The binder covered a patch of an HTH asnC-type domain-containing protein made up of two helices, the neighbouring loops and a little strand. This surface mixed prolines and small aliphatic side chains with acidic and basic groups. The binder was a 115-residue nanobody, numbered here sequentially rather than by an antibody scheme. All structures and binding outcomes were predictions from a modelled interface, not measurements.

Target sequence: MGLSEAAVRQRVQKLLDQGVMQIVAVTDPLTVGFRRQAMVGINVEGDLDPVADALTAMAECEYVVMTAGSFDLMVEIVCEDDDHLLDVINKRIRTLPGVRSTESFVYLKLKKQTYMWGTR

Starting nanobody: QVQLVESGGGLVQAGGSLRLSCAASGFTFPILVMAWYRQAPGKEREWVAAIFISSGTKKYADSVKGRFTISRDNAKNTVYLQMNSLKPEDTAVYYCYVESDLVYWGQGTQVTVSA

Here is the predicted structure of the unmutated complex.
């Protein structure tokens, strides 16, 4: 028994509104014109939340996570080229008030990537 | 055009007070952080105090905690640094810092604390 197009559309919209479902476009940043990708480990003096919030608002930061380990924050950045990468790390991240240190892991080759596991 | 205009620097005796201000204008993107940095001769520029705009949270470097207070006038996009109990080691050029779509720096204002 089939549903009308309108009933399907309404059900899909309800799932999106409830946060049960997410529709995403997945792209390889290196394929669509971003030439550099890096993970940056960050250590912060004091409260992490304000620094994490500022990083989350940065357009170049695609992933910001608070961690337990050698770093307080891990941030994935996507940049156009080496000069852009240098500017983001040295002039925007390292200069954020409270950032004590950074360590960068520049991506050489992306072997596997999936975006499906975090939506629920 | 983004502009940051600092004022309030000068010469003061140890134990004295100064209040710095920084008027920010021309921003078309949200301001994320407003802060003060300083640079003493022969040293690297270091942060002093900051306001993280979305949370209102204030952070201070250990060397100035309890002596300096950062505040902001949201209506005028102006950030202030009240500096009390000044010491000769506070002598530096003080820079306004704004993080938005980019990092923006003011021209700097000299603070000199004589013994």

The first mutant carried S55E, at a CDR2 serine with no steady target contact. Predicted affinity was about the same, and the starting nanobody remained the working design, the best so far and the parent of the next mutant. Glu55 only grazed target Asp53, apparently too peripherally for the like charges to matter. Elsewhere, binder Tyr97 gained a hydrogen bond to target Thr95, while binder Asp62 approached the similarly charged target Glu45.

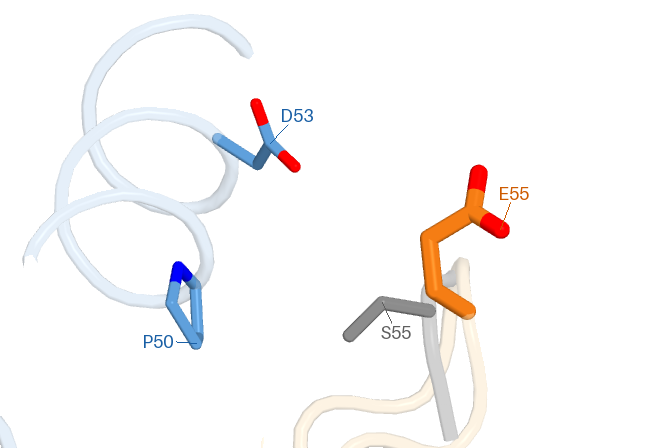
S55E is shown near target Pro50 and Asp53, with the old side chain gray, the new one orange and target residues blue. In every panel, a dashed line is a polar contact in that particular model; the description keeps to bonds found in a majority of the models.

F52L replaced a CDR2 phenylalanine that lay against target Pro50, Val51, Ala54 and Pro97. This mutant was predicted to bind far more loosely than the working design. It could not be placed reliably on the target, suggesting that leucine, although hydrophobic, could not span the patch as a flat ring did.

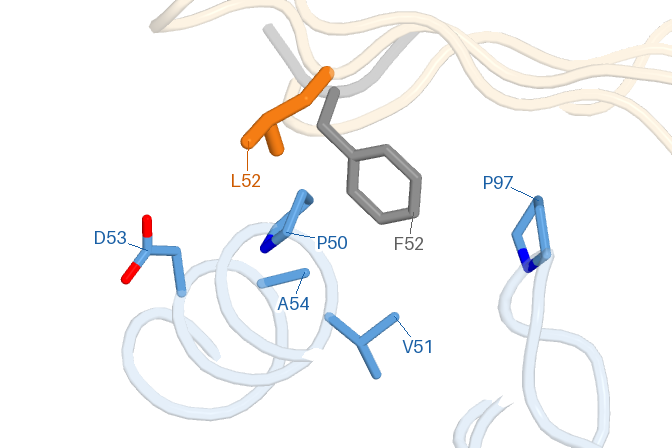
F52L is overlaid on the earlier pose beside target Pro50, Val51, Asp53, Ala54 and Pro97.

F52N exchanged the same ring, seated on the same nonpolar patch, for a small amide. According to the model, this probably lowered affinity greatly. Again no dependable complex emerged, plausibly because asparagine offered neither the breadth nor the nonpolar face of phenylalanine.

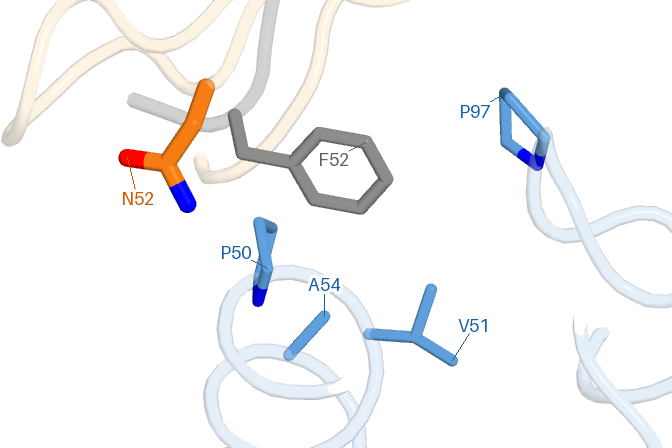
F52N is overlaid on the earlier pose beside target Pro50, Val51, Ala54 and Pro97.

V103N altered a CDR3 valine that rested on target Arg92. The mutant likely ranked alongside the working design and was not kept. Asn103 packed against target Lys91 and Arg92 and hydrogen-bonded to the Lys91 backbone, but binder Tyr97 lost its contacts with target Thr95 and Pro97. Gain and loss may have cancelled.

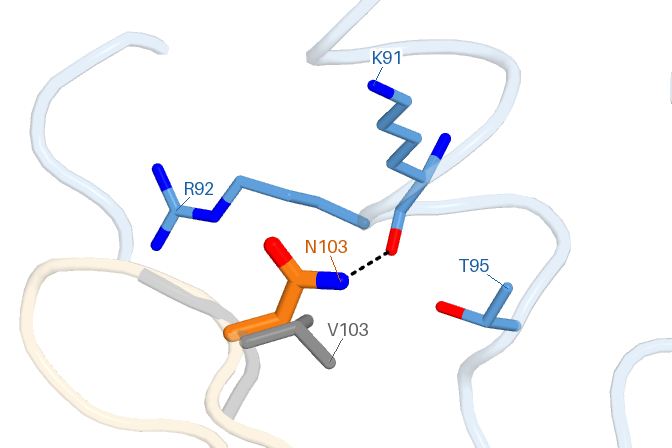
V103N is shown with target Lys91, Arg92 and Thr95.

L102K changed the adjacent leucine, which only brushed target Arg92. By the model's reckoning this was a stronger binder, and it became the working design. Lys102 made equally little contact with the arginine, so the contacts did not explain the gain.

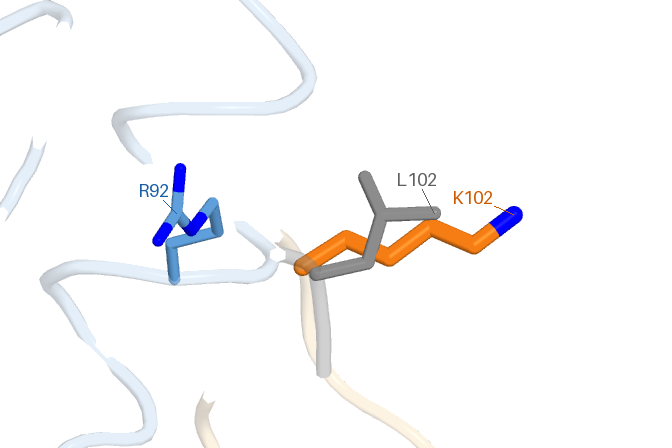
L102K is shown beside target Arg92.

D101S replaced a CDR3 aspartate whose backbone hydrogen-bonded to target Arg92. Predicted binding deteriorated sharply, and the mutant's position on the target was uncertain. Since serine retains the same backbone groups, the carboxylate may have shaped the loop or supplied a favourable charge near the arginine.

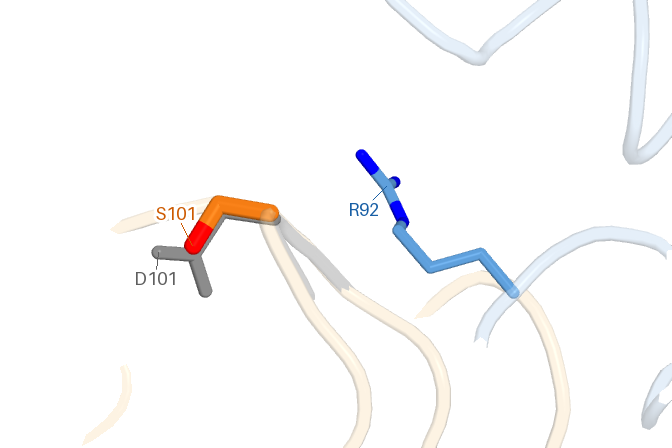
D101S is shown beside target Arg92.

The next mutant combined I53T and S54I, at CDR2 positions that had no stable contact with the target. Predicted affinity improved, and both mutations entered the working design. Binder Thr53 remained out of contact, whereas Ile54 packed against target Asp53. The larger side chain may have extended the interface along that helix, although neither mutation was tested alone.

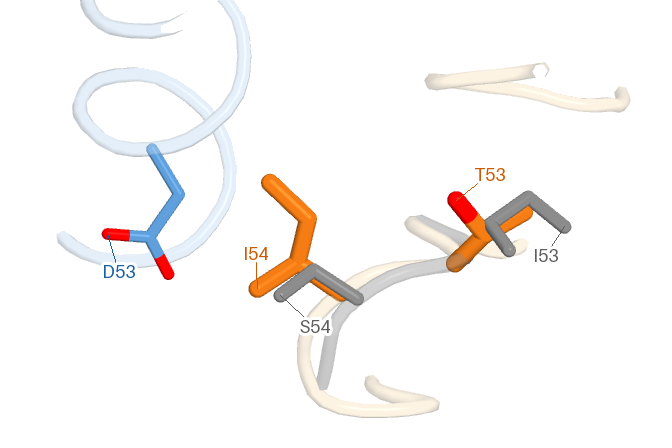
I53T and S54I are shown with target Asp53.

A35V enlarged a CDR1 alanine lying at the edge of contact with target Pro97. The mutant was expected to bind much more loosely. Val35 itself packed on the proline, but binder Val33 and Tyr97 lost their packing there, and binder Trp47 lost contact with target Gly98. The added bulk apparently held the target loop away from its other partners.

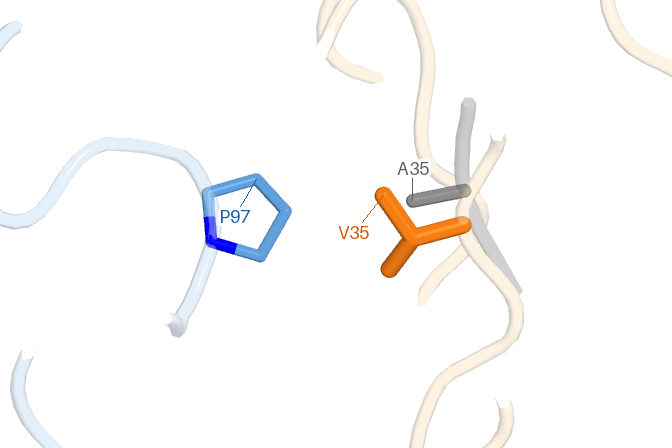
A35V is shown beside target Pro97.

L32D and I54Y together replaced the CDR1 leucine resting on target Ala57 and the isoleucine resting on target Asp53. In the model, the pair probably cost a great deal of affinity. No trustworthy binding geometry was obtained. A charge against alanine's methyl group could have been unfavourable, or the tyrosine too large, but their effects could not be separated.

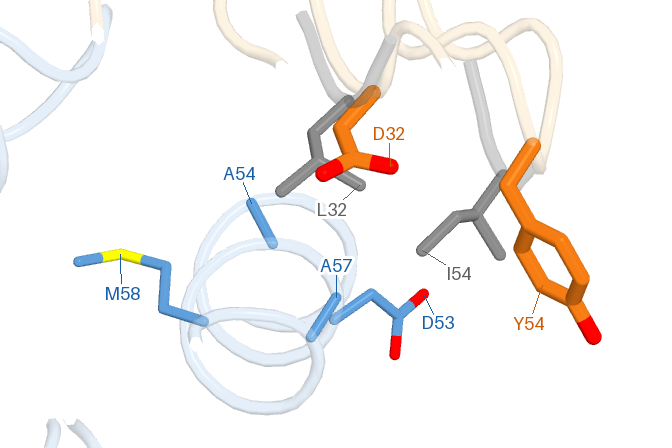
L32D and I54Y are overlaid on the earlier pose with target Asp53, Ala54, Ala57 and Met58.

Another mutant paired F52L with V103W, changing both the ring on the target's proline-flanked patch and the valine on target Arg92. It likely ranked far below the working design, and its pose was unresolved. F52L had been comparably damaging alone, so little could be inferred about the tryptophan.

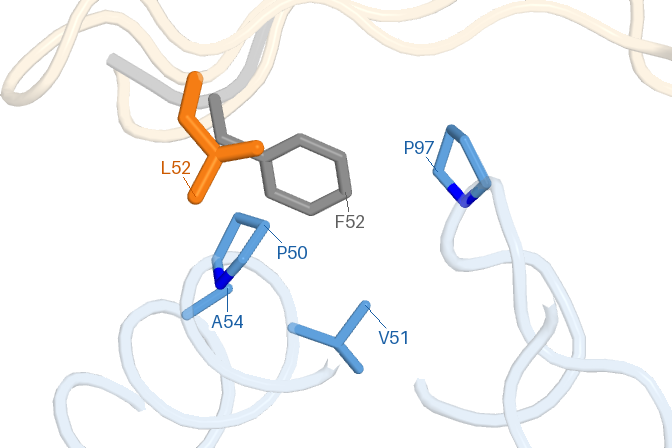
The F52L mutation of this pair is overlaid on the earlier pose with target Pro50, Val51, Ala54 and Pro97.

A35W and S100V changed the alanine bordering target Pro97 and a CDR3 serine whose backbone hydrogen-bonded to target Arg92. The model judged this a much weaker binder and gave it no convincing placement. Crowding by tryptophan would agree with the effect of valine at position 35, though S100V might also have disturbed CDR3.

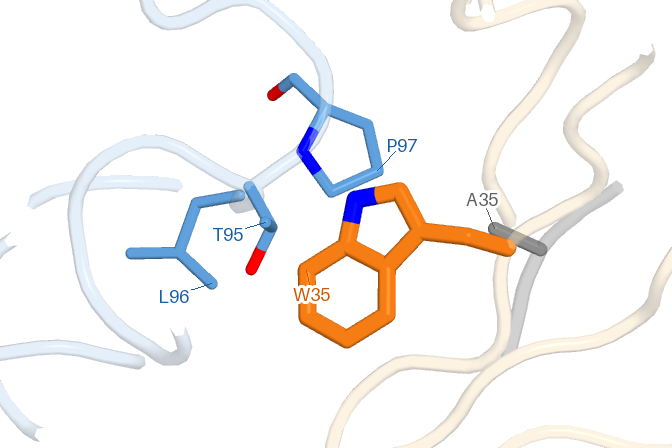
The A35W mutation of this pair is overlaid on the earlier pose with target Thr95, Leu96 and Pro97.

A35W, again beside target Pro97, was then combined with Y97A. Binder Tyr97 had packed on target Thr95 and Pro97 and hydrogen-bonded to the Thr95 backbone. Computed binding fell steeply, with no well-defined complex. Any room freed by removing the tyrosine seemingly failed to rescue the tryptophan, and the lost tyrosine contacts may have added to the cost.

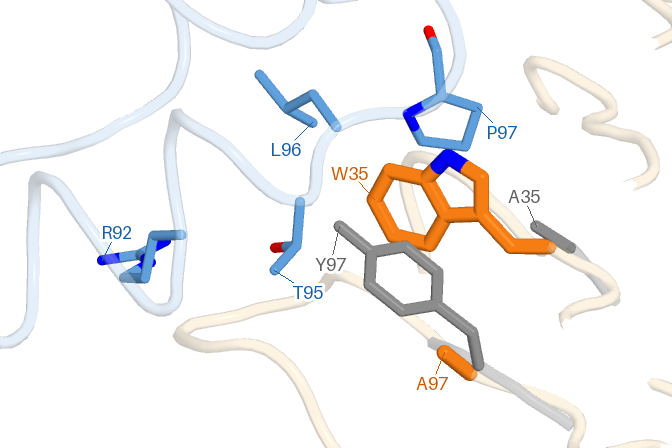
A35W and Y97A are overlaid on the earlier pose with target Arg92, Thr95, Leu96 and Pro97.

S55D and V103I altered a serine that now lightly touched target Pro50 and the valine against target Arg92. Predicted affinity worsened greatly, and the mutant could not be positioned with confidence. The earlier contacts offered no clear explanation, since glutamate at 55 and asparagine at 103 had each been tolerated in the starting design.

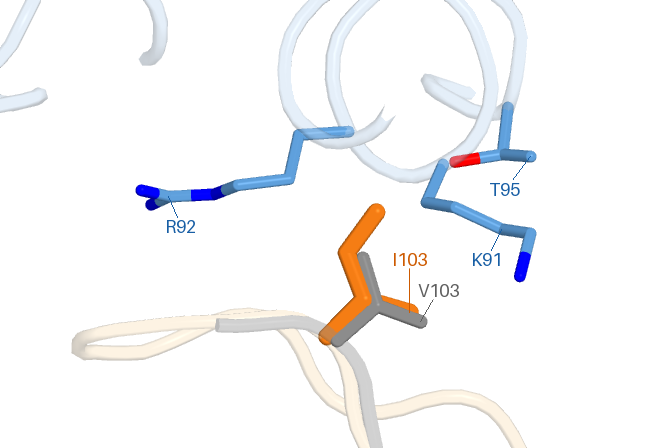
The V103I mutation of this pair is overlaid on the earlier pose with target Lys91, Arg92 and Thr95.

E99N removed a CDR3 glutamate that formed a salt bridge with target Arg92. This mutant was predicted to bind more tightly and became the working design. Asn99 hydrogen-bonded to both the side chain and the backbone of the arginine. An amide can donate as well as accept hydrogen bonds, and this fit may have outweighed the lost charge pairing.

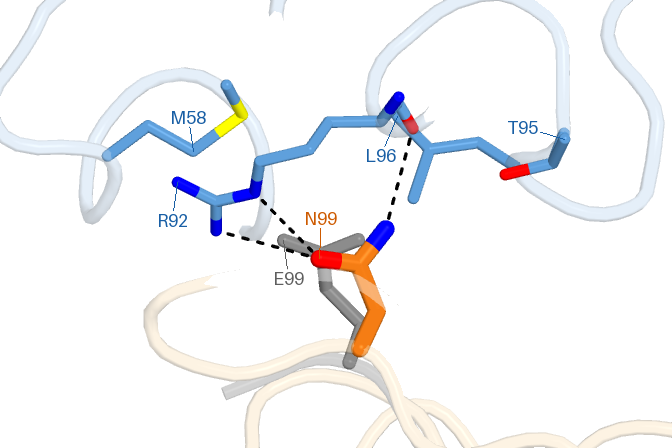
E99N is shown with target Met58, Arg92, Thr95 and Leu96.

T57I changed a CDR2 threonine that leaned on target Pro50. According to the model, affinity was probably little altered, and the mutation was not retained. Ile57 met the same proline, suggesting that either branched side chain sufficed.

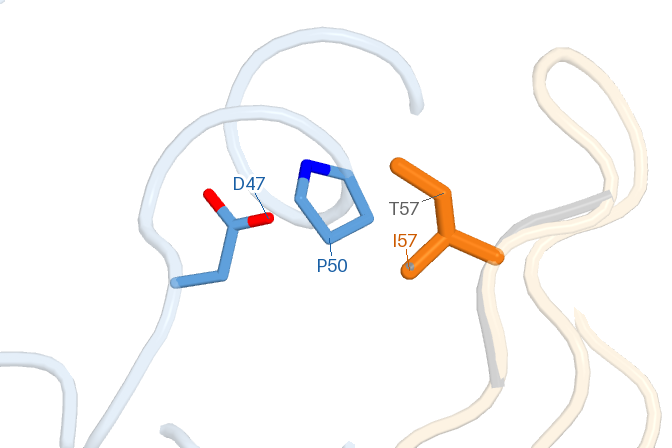
T57I is shown with target Asp47 and Pro50.

F52Y and I54V added a hydroxyl to the ring on target Pro50, Val51, Ala54 and Pro97, and shortened the side chain on target Asp53. The mutant likely ranked level with the working design, which stayed unchanged. Tyr52 kept the ring's contacts, reached target Leu96 and hydrogen-bonded to the backbone of target Pro97, while Val54 still met Asp53. Preserving the aromatic ring probably explained the tolerance, although opposing effects of the two mutations could not be excluded.

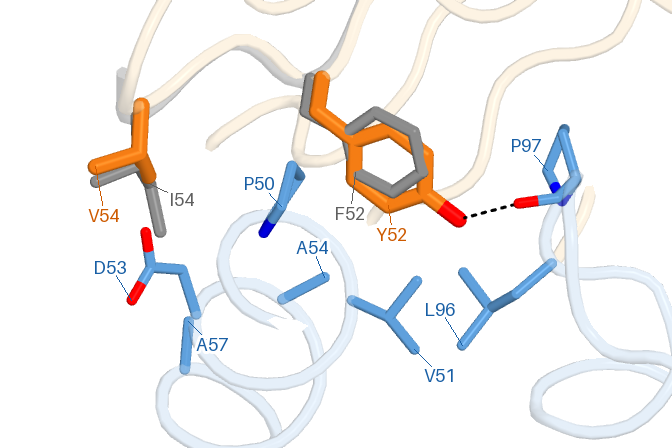
F52Y and I54V are shown with target Pro50, Val51, Asp53, Ala54, Ala57, Leu96 and Pro97.

V103G removed the side chain lying against target Arg92. Modelled binding deteriorated substantially. Gly103 scarcely reached target Lys91 and Arg92, and binder Tyr97 lost its hydrogen bond to the backbone of target Thr95. The tolerated asparagine had lost that bond too, but made contacts of its own, so position 103 seemed to need a side chain able to engage this helix.

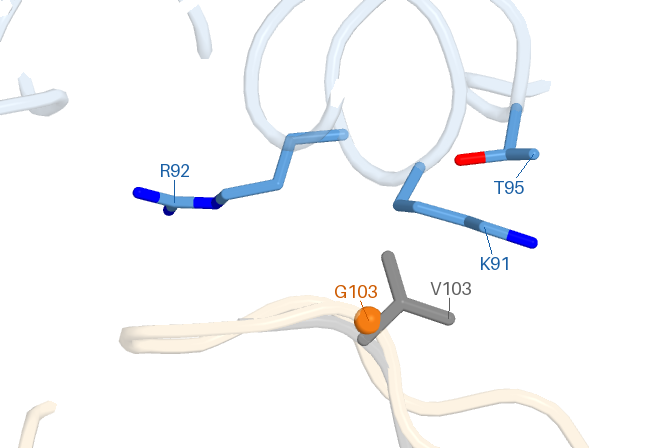
V103G is shown with target Lys91, Arg92 and Thr95.

The best design overall carried I53T, S54I, E99N and L102K. It was predicted to bind far better than the starting nanobody, through a confidently modelled interface.

Final sequence: QVQLVESGGGLVQAGGSLRLSCAASGFTFPILVMAWYRQAPGKEREWVAAIFTISGTKKYADSVKGRFTISRDNAKNTVYLQMNSLKPEDTAVYYCYVNSDKVYWGQGTQVTVSA

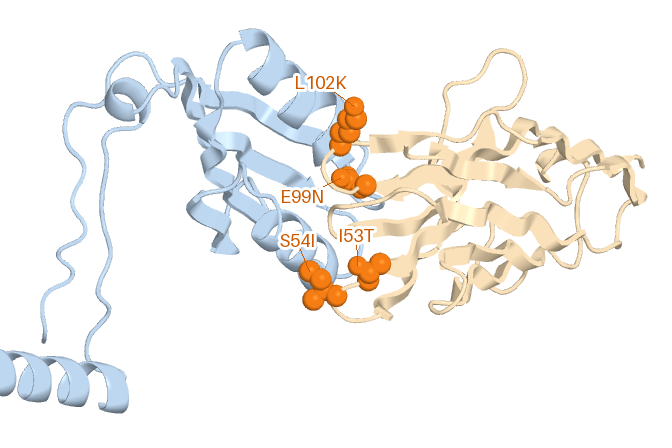
The final complex is shown with the target pale blue, the binder pale orange and the side chains that differ from the start as orange spheres.

The predictions favoured a binder that fitted closely around target Pro97 and Arg92. An aromatic ring at binder position 52 bridged Pro97 and the helix bearing Pro50, Val51 and Ala54. Binder Val33, Trp47, Ala50 and Tyr97 also enclosed Pro97, with a small alanine preferred at 35. Binder Tyr37 and Tyr97 hydrogen-bonded to the backbone of target Thr95, and binder Lys59 to that of target Glu45 and Asp47, although their individual contributions were not isolated.

Around target Arg92, the predictions favoured a neutral amide at binder position 99, aspartate at 101, lysine over leucine at 102, and valine or asparagine at 103. Branched side chains at binder positions 54 and 57 suited the rim, and Leu32 covered target Ala57. The changes to avoid, on this computed evidence, were loss of the ring at 52, added bulk at 35, serine at 101 and glycine at 103.